# Substitutions at the interface of a nanobody with Cas2

A tyrosine on a β-strand of Cas2, a bacterial CRISPR-associated endoribonuclease, distinguished the site studied here: three residues of the starting nanobody's CDR3 loop met it through packing or hydrogen bonds. All structures and binding effects described here were computed, and none is an experimental finding.

Target sequence: MLVIVCYDVNTETREGRRRLRRVAKLCEATGQRVQKSVFECQIDLAQLETLERKLRAEIEETQDCLRIYRLPDTRGAEVREYGHFKAVDFEGPLVL

Starting nanobody: EVQLLESGGGEVQPGGSLRLSCAASGFTFSDYALSWYRQAPGKQREWVSTIFTGGSTYYAESVKGRFTISRDNAKNTLYLQMSSLRAEDTAVYYCAAARVVADTMRLILYWGQGTLVTVKP

The two are predicted to dock like this:
Amino acid sequence: MLVIVCYDVNTETREGRRRLRRVAKLCEATGQRVQKSVFECQIDLAQLETLERKLRAEIEETQDCLRIYRLPDTRGAEVREYGHFKAVDFEGPLVL
Amino acid sequence: EVQLLESGGGEVQPGGSLRLSCAASGFTFSDYALSWYRQAPGKQREWVSTIFTGGSTYYAESVKGRFTISRDNAKNTLYLQMSSLRAEDTAVYYCAAARVVADTMRLILYWGQGTLVTVKP
């Protein structure tokens, strides 16, 4: 299945910059970077669950956000979201 | 206006070949992951193949070795070369384009209208 992982890690602190490095390393081990904080992965469900678990262990949900889009499905993307999302012109996932 | 327009479908005998095309307009084609899906009558849509923005390709087990996905970013066109066609390959074939906008973390997903492939005995 196609999975797209994106994240926004708060890097205002040393700990935040370390979390960013660890998150990026997990994503690089699983898929291909297509933008600074966006990765395309072709993986199965077991690999997705492992990736999701590892990413959740690395982020700080009060400071960071993580979004995982899962394709294919019959109508659109399935989305899983973790962390704190900033309220800036954000209307949620565009699913067609 | 965004468009994905599939073509190249038709009737073919078992063991035959077809080449599907998906012409894209209205978006920056090279920024999108591109996929083929198919839907047989009475079945759920199933994934066939994906080509990522970097050119890496992946295939469903049922088509591996028979189908080849490719993209031409200069022509904004996605292709599916199908060979050794079987009756179970009969379906409407759809192209799809997907991208996440990094700033908003929002998914953009476009679908084509489909092209029918019929493999007859």

Numbering runs sequentially along each chain, not by an antibody scheme, and all substitutions were in the binder. At the start, binder V100, M105 and L107 met that tyrosine, target Y69, while binder F52, S56 and Y58 in CDR2 covered a patch comprising target L2, Q32 and E40 to Q42.

## 1. F52L and L109K

With F52L and L109K, the nanobody was expected to bind far less tightly than the starting design. Binder F52 had rested against target L2, E40 and C41, whereas L109 in CDR3 had only grazed target G76, A77 and L96. The mutant could not be placed reliably. A branched leucine may have fitted the CDR2 patch poorly, but the new charge could also have contributed.

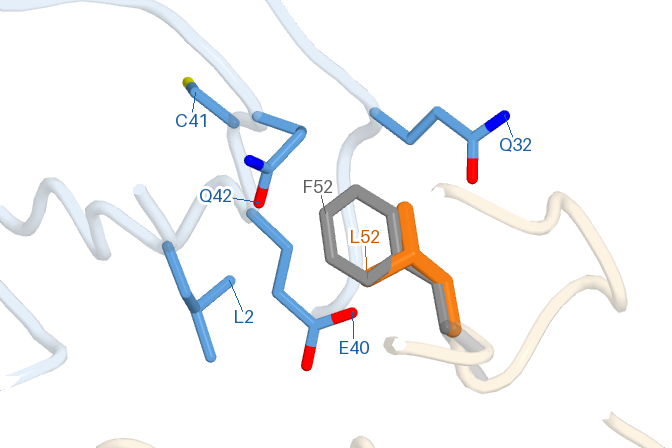
F52L beside target L2, E40 and C41, with the old side chain gray, the new one orange and target residues blue. Dashes in these pictures mark polar contacts in a single prediction; the text goes by what most predictions agree on, which may be fewer bonds.

## 2. F52T and L107V

Applied to the starting design, F52T and L107V yielded a much looser predicted binder, with no dependable pose. Binder L107 had lain against target Y69 and hydrogen-bonded to it through the backbone. Both replacements were shorter and β-branched, so packing may have suffered in either loop.

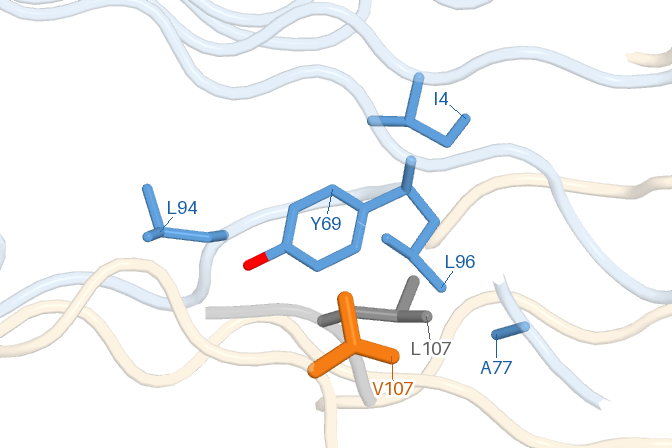
L107V with target I4, Y69 and A77.

## 3. V100T and Y110P

The computed effect of V100T and Y110P was strongly unfavorable for binding. In CDR3, V100 had sat among target I4, C6, V38 and Y69, and Y110 against target L96. The new geometry was uncertain. Threonine could have buried a hydroxyl in nonpolar surroundings, or proline could have distorted the loop's base.

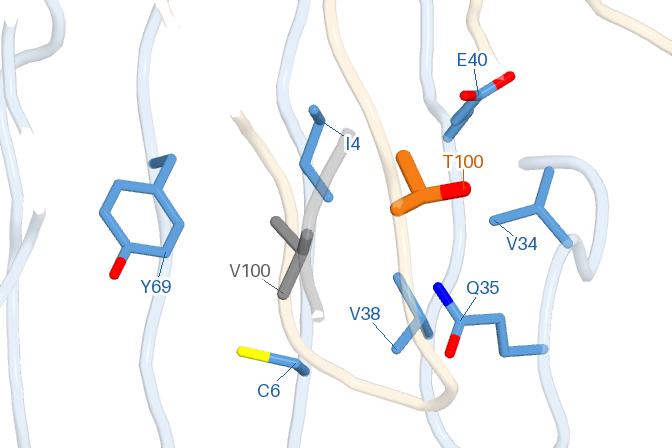
V100T among target I4, C6, V38 and Y69.

## 4. V101D and R106E

Under V101D and R106E, both in CDR3, predicted binding was better. Binder R106 had leaned on target L94, whereas E106 formed a salt bridge with target R67. Binder D101 brushed target Q35, where valine had made no steady contact. Elsewhere, binder T53 gained packing against target V34, and binder Y110 lost its contact with target L96.

Charge complementarity with target R67 was a plausible explanation, although neither substitution was tested alone. Both were carried forward.

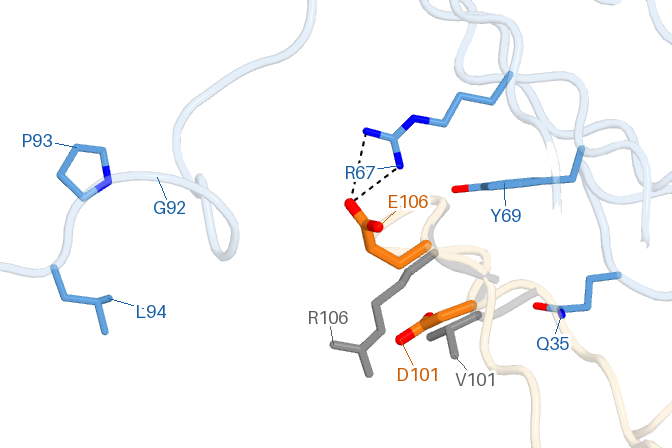
R106E and V101D with target Q35, R67 and L94.

## 5. G54L and I108S

When the G54L and I108S mutant was assessed, it was predicted to bind more strongly than the best design so far. In CDR2, G54 had skimmed target Q32, and leucine extended this light contact to target R33. Position 108 in CDR3 made no steady contact before or after. Binder T53 gained a hydrogen bond to target E40, while framework Y37 lost its packing against target P72.

The substituted residues' own contacts explained little, suggesting an indirect effect. Both substitutions were retained.

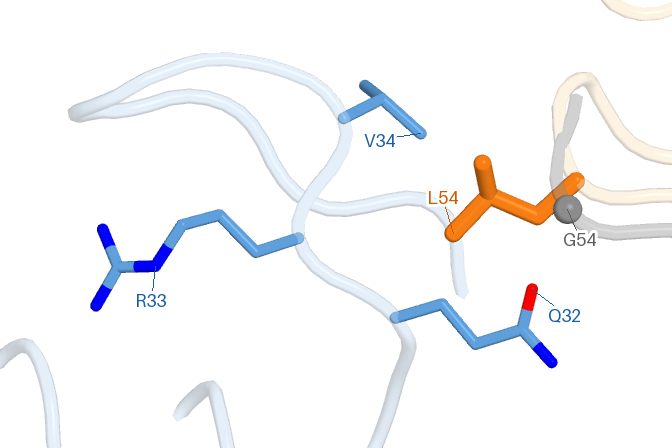
G54L beside target Q32, R33 and V34.

## 6. F52Y and R99T

With F52Y and R99T, the nanobody was expected to bind much less tightly than the best design so far. Binder F52 had by then also engaged target Q42, while R99 in CDR3 had only brushed target Q35. No reliable complex emerged. The added hydroxyl may have been hard to accommodate, or arginine may have supported the loop.

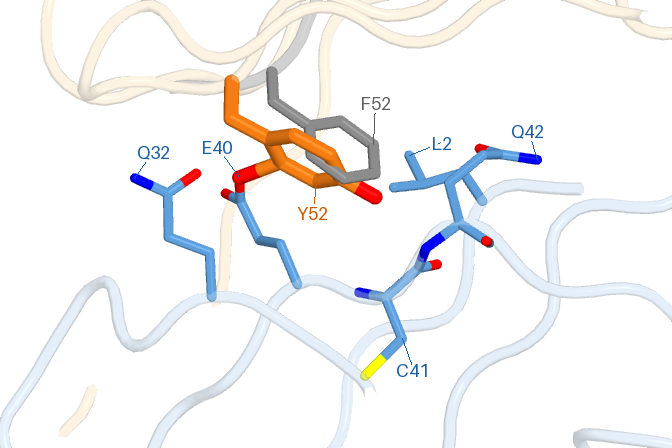
F52Y with target L2, E40, C41 and Q42.

## 7. Y58N and A102T

Y58N and A102T yielded a far looser predicted binder whose placement was uncertain. Binder Y58 had covered target Q42, and A102 in CDR3 had nestled against target Q35, with a backbone hydrogen bond. Losing the ring or crowding that close approach could each explain the result.

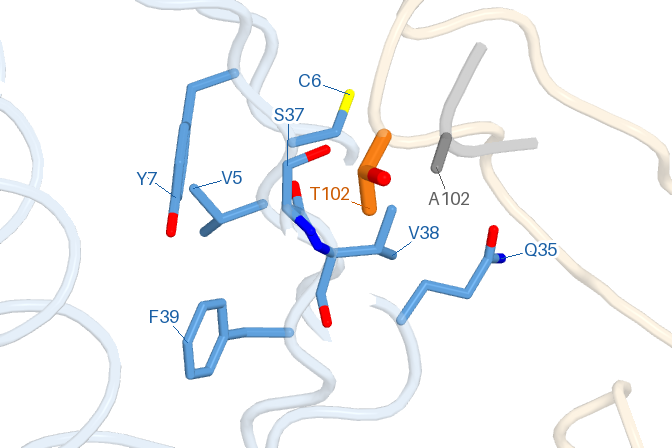
A102T near target Q35, S37 and V38.

## 8. S56T and E106W

The modelled effect of S56T and E106W on binding was highly unfavorable. Binder S56 had hydrogen-bonded to target Q32, while binder E106 by then only lightly touched target R67 and Y69. Without a trustworthy pose, the extra methyl group, the lost charge and the bulky indole all remained possible causes.

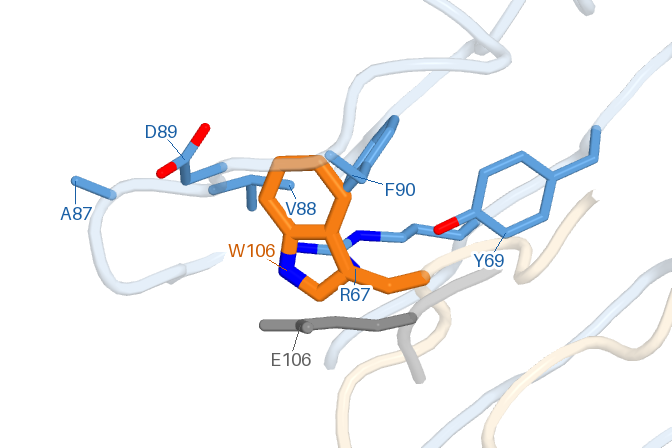
E106W near target R67, Y69 and F90.

## 9. F52Q and D101V

Under F52Q and D101V, predicted binding was far worse, and the complex was poorly defined. Glutamine put a polar amide where the binder's ring had met target L2 and C41, probably a poor exchange. Restoring valine also removed the binder aspartate near target Q35, and the two effects could not be separated.

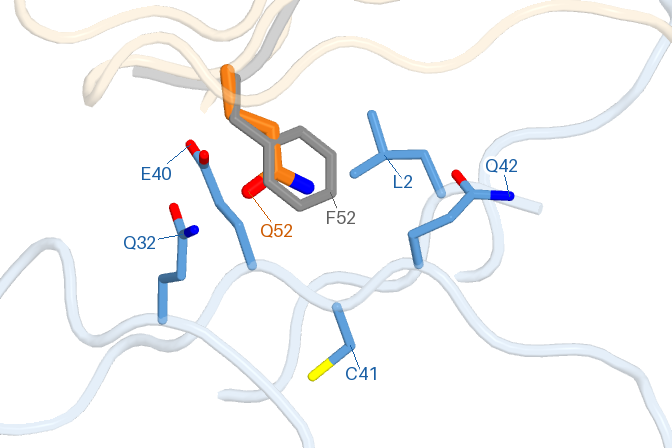
F52Q with target L2, E40, C41 and Q42.

## 10. M105A

Assessed for binding, the M105A mutant was predicted to be far weaker than the best design so far. This CDR3 methionine had reached among target C6, Y7, C65, L66, R67 and F85, its backbone hydrogen-bonding to target R67 and Y69. Alanine kept the same backbone groups, yet no convincing pose remained. This single substitution suggested that the side chain anchored the loop by filling a largely hydrophobic pocket.

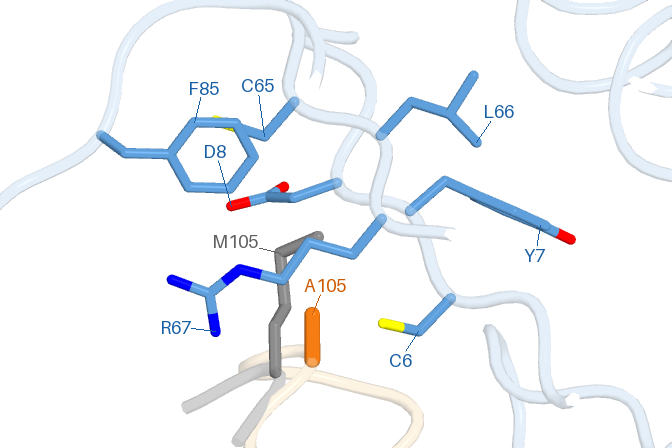
M105A among target C6, Y7, C65, R67 and F85.

## 11. F52Q and M105L

With F52Q and M105L, the nanobody was expected to bind far less tightly, and its position was unresolved. Leucine preserved hydrophobicity but was shorter and branched, perhaps unsuited to the pocket at target C6 and F85. The simultaneous loss of the CDR2 ring left leucine's share unknown.

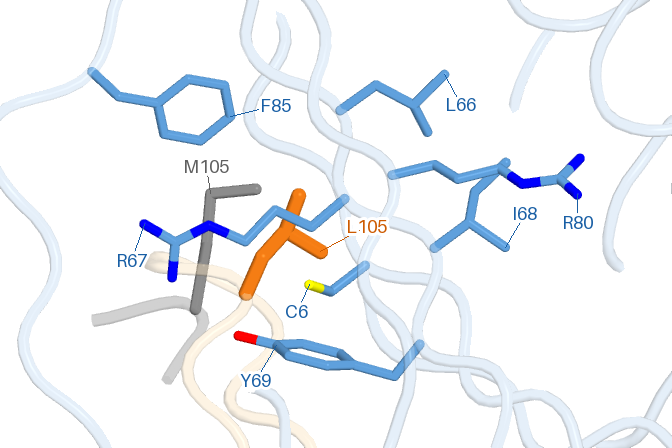
M105L with target C6, R67, Y69 and F85.

## 12. F52Y and M105Y

F52Y and M105Y together yielded a much looser predicted binder, without a credible pose. A rigid, hydroxyl-bearing ring may not have fitted where methionine had threaded among target C6, Y7 and C65, although the CDR2 tyrosine could also have been responsible.

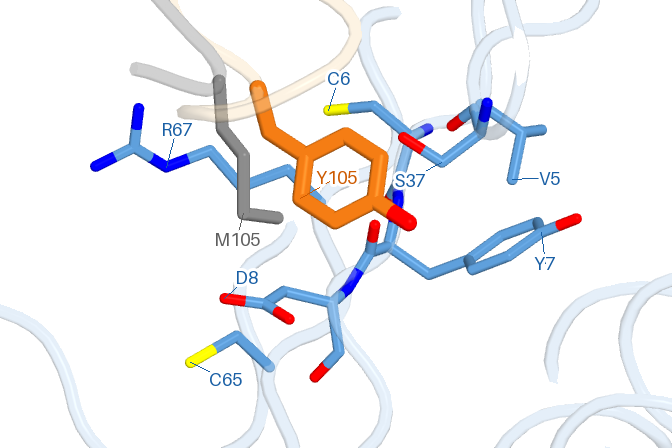
M105Y among target C6, Y7, D8 and C65.

## 13. F52M

The computed effect of F52M was favorable for binding. Methionine kept the ring's contacts with target L2 and E40, gave up those with target C41 and Q42, and added target Q32, against which binder L54 now also settled.

An aromatic ring was therefore unnecessary here. A long, flexible, nonpolar chain may have followed this surface more closely than the other residues tried, though those had all come with second substitutions. F52M was carried forward.

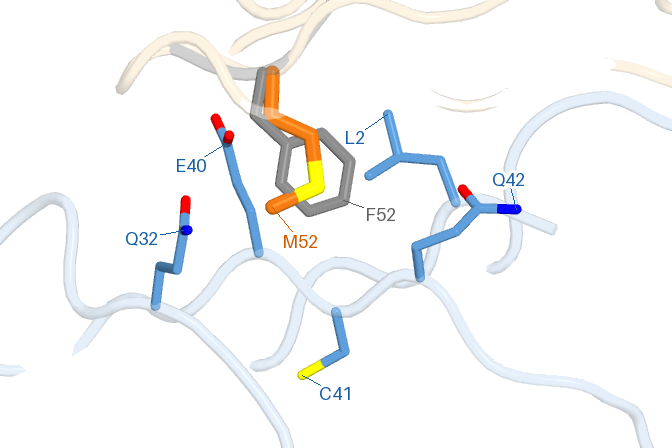
F52M with target L2, Q32, E40, C41 and Q42.

## 14. A98M and M105V

Under A98M and M105V, predicted binding was far worse than for the best design so far. In CDR3, A98 had scarcely reached target L71, while M105 had occupied its pocket. The mutant had no secure placement. Valine may have underfilled the pocket, or the enlarged residue 98 may have crowded the loop.

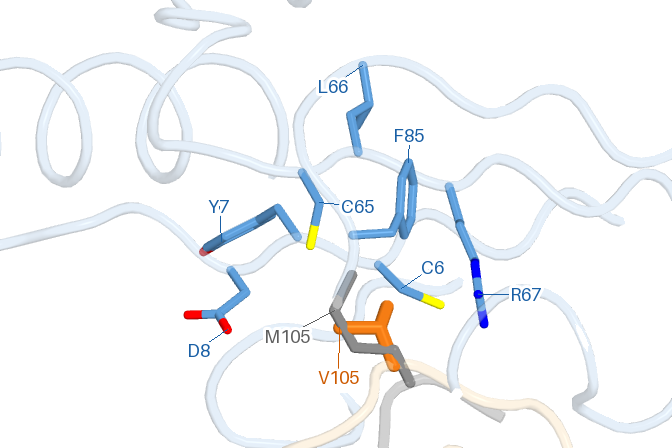
M105V among target C6, Y7, C65 and F85.

## 15. T53R and T104I

On assessment, the T53R and T104I mutant was predicted to bind much less strongly than the best design so far. In CDR2, R53 kept threonine's packing against target V34 and its backbone hydrogen bond to target E40. It lost the other bond to E40 and gained one to the backbone of target V34. Position 104 in CDR3 still only grazed target R67, while binder M52 shifted from target Q32 to C41 and Q42.

Disturbance of CDR2 seemed the likelier cause, although T104I could not be excluded.

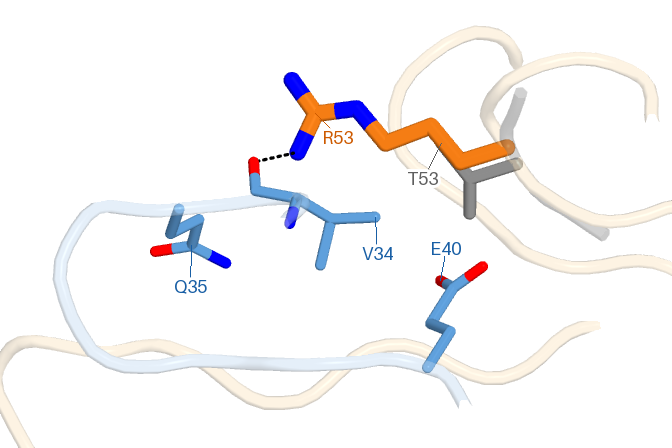
T53R beside target V34, Q35 and E40.

## 16. M52F and S108K

With M52F and S108K, the nanobody was expected to bind far less tightly, and no reliable pose was found. The reversion surrendered methionine's fit against target L2, Q32 and E40, but phenylalanine had supported a defined complex earlier. Lysine may thus have contributed, although binder S108 had made no steady contact that would explain it.

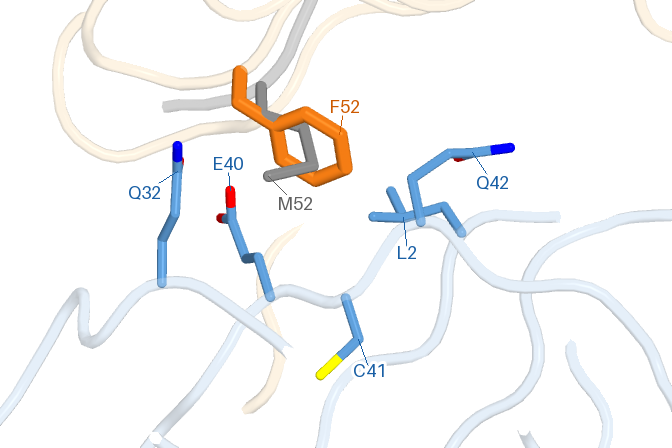
M52F with target L2, Q32 and E40.

## What the predictions favored

The best design overall was mutant 13, which carried F52M, G54L, V101D, R106E and I108S. It had a confidently modelled interface and was predicted to bind far better than the starting design.

Final sequence: EVQLLESGGGEVQPGGSLRLSCAASGFTFSDYALSWYRQAPGKQREWVSTIMTLGSTYYAESVKGRFTISRDNAKNTLYLQMSSLRAEDTAVYYCAAARVDADTMELSLYWGQGTLVTVKP

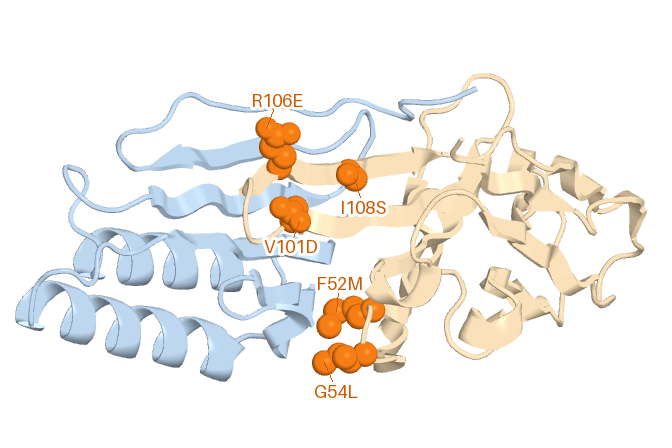
The final complex, with the target pale blue, the binder pale orange and side chains that differ from the start as orange spheres.

The predictions favored methionine at two binder positions, each supported by a single substitution: 105, in the pocket formed by target C6, Y7, C65, R67 and F85, and 52, across target L2, Q32 and E40.

Other preferences rested on paired substitutions and were less certain. In CDR3, they were nonpolar V100 and L107 beside target Y69, a small A102 against target Q35, and acidic residues at 101 and 106. In CDR2, they were short hydrogen-bonding side chains at 53 and 56, facing target E40 and Q32, with binder L54 and Y58 supplying packing.

The changes to avoid were those seen in the weaker predicted binders: shorter, branched or aromatic residues at binder position 105, polar or branched aliphatic ones at 52, and added bulk at 53, 56 or 102.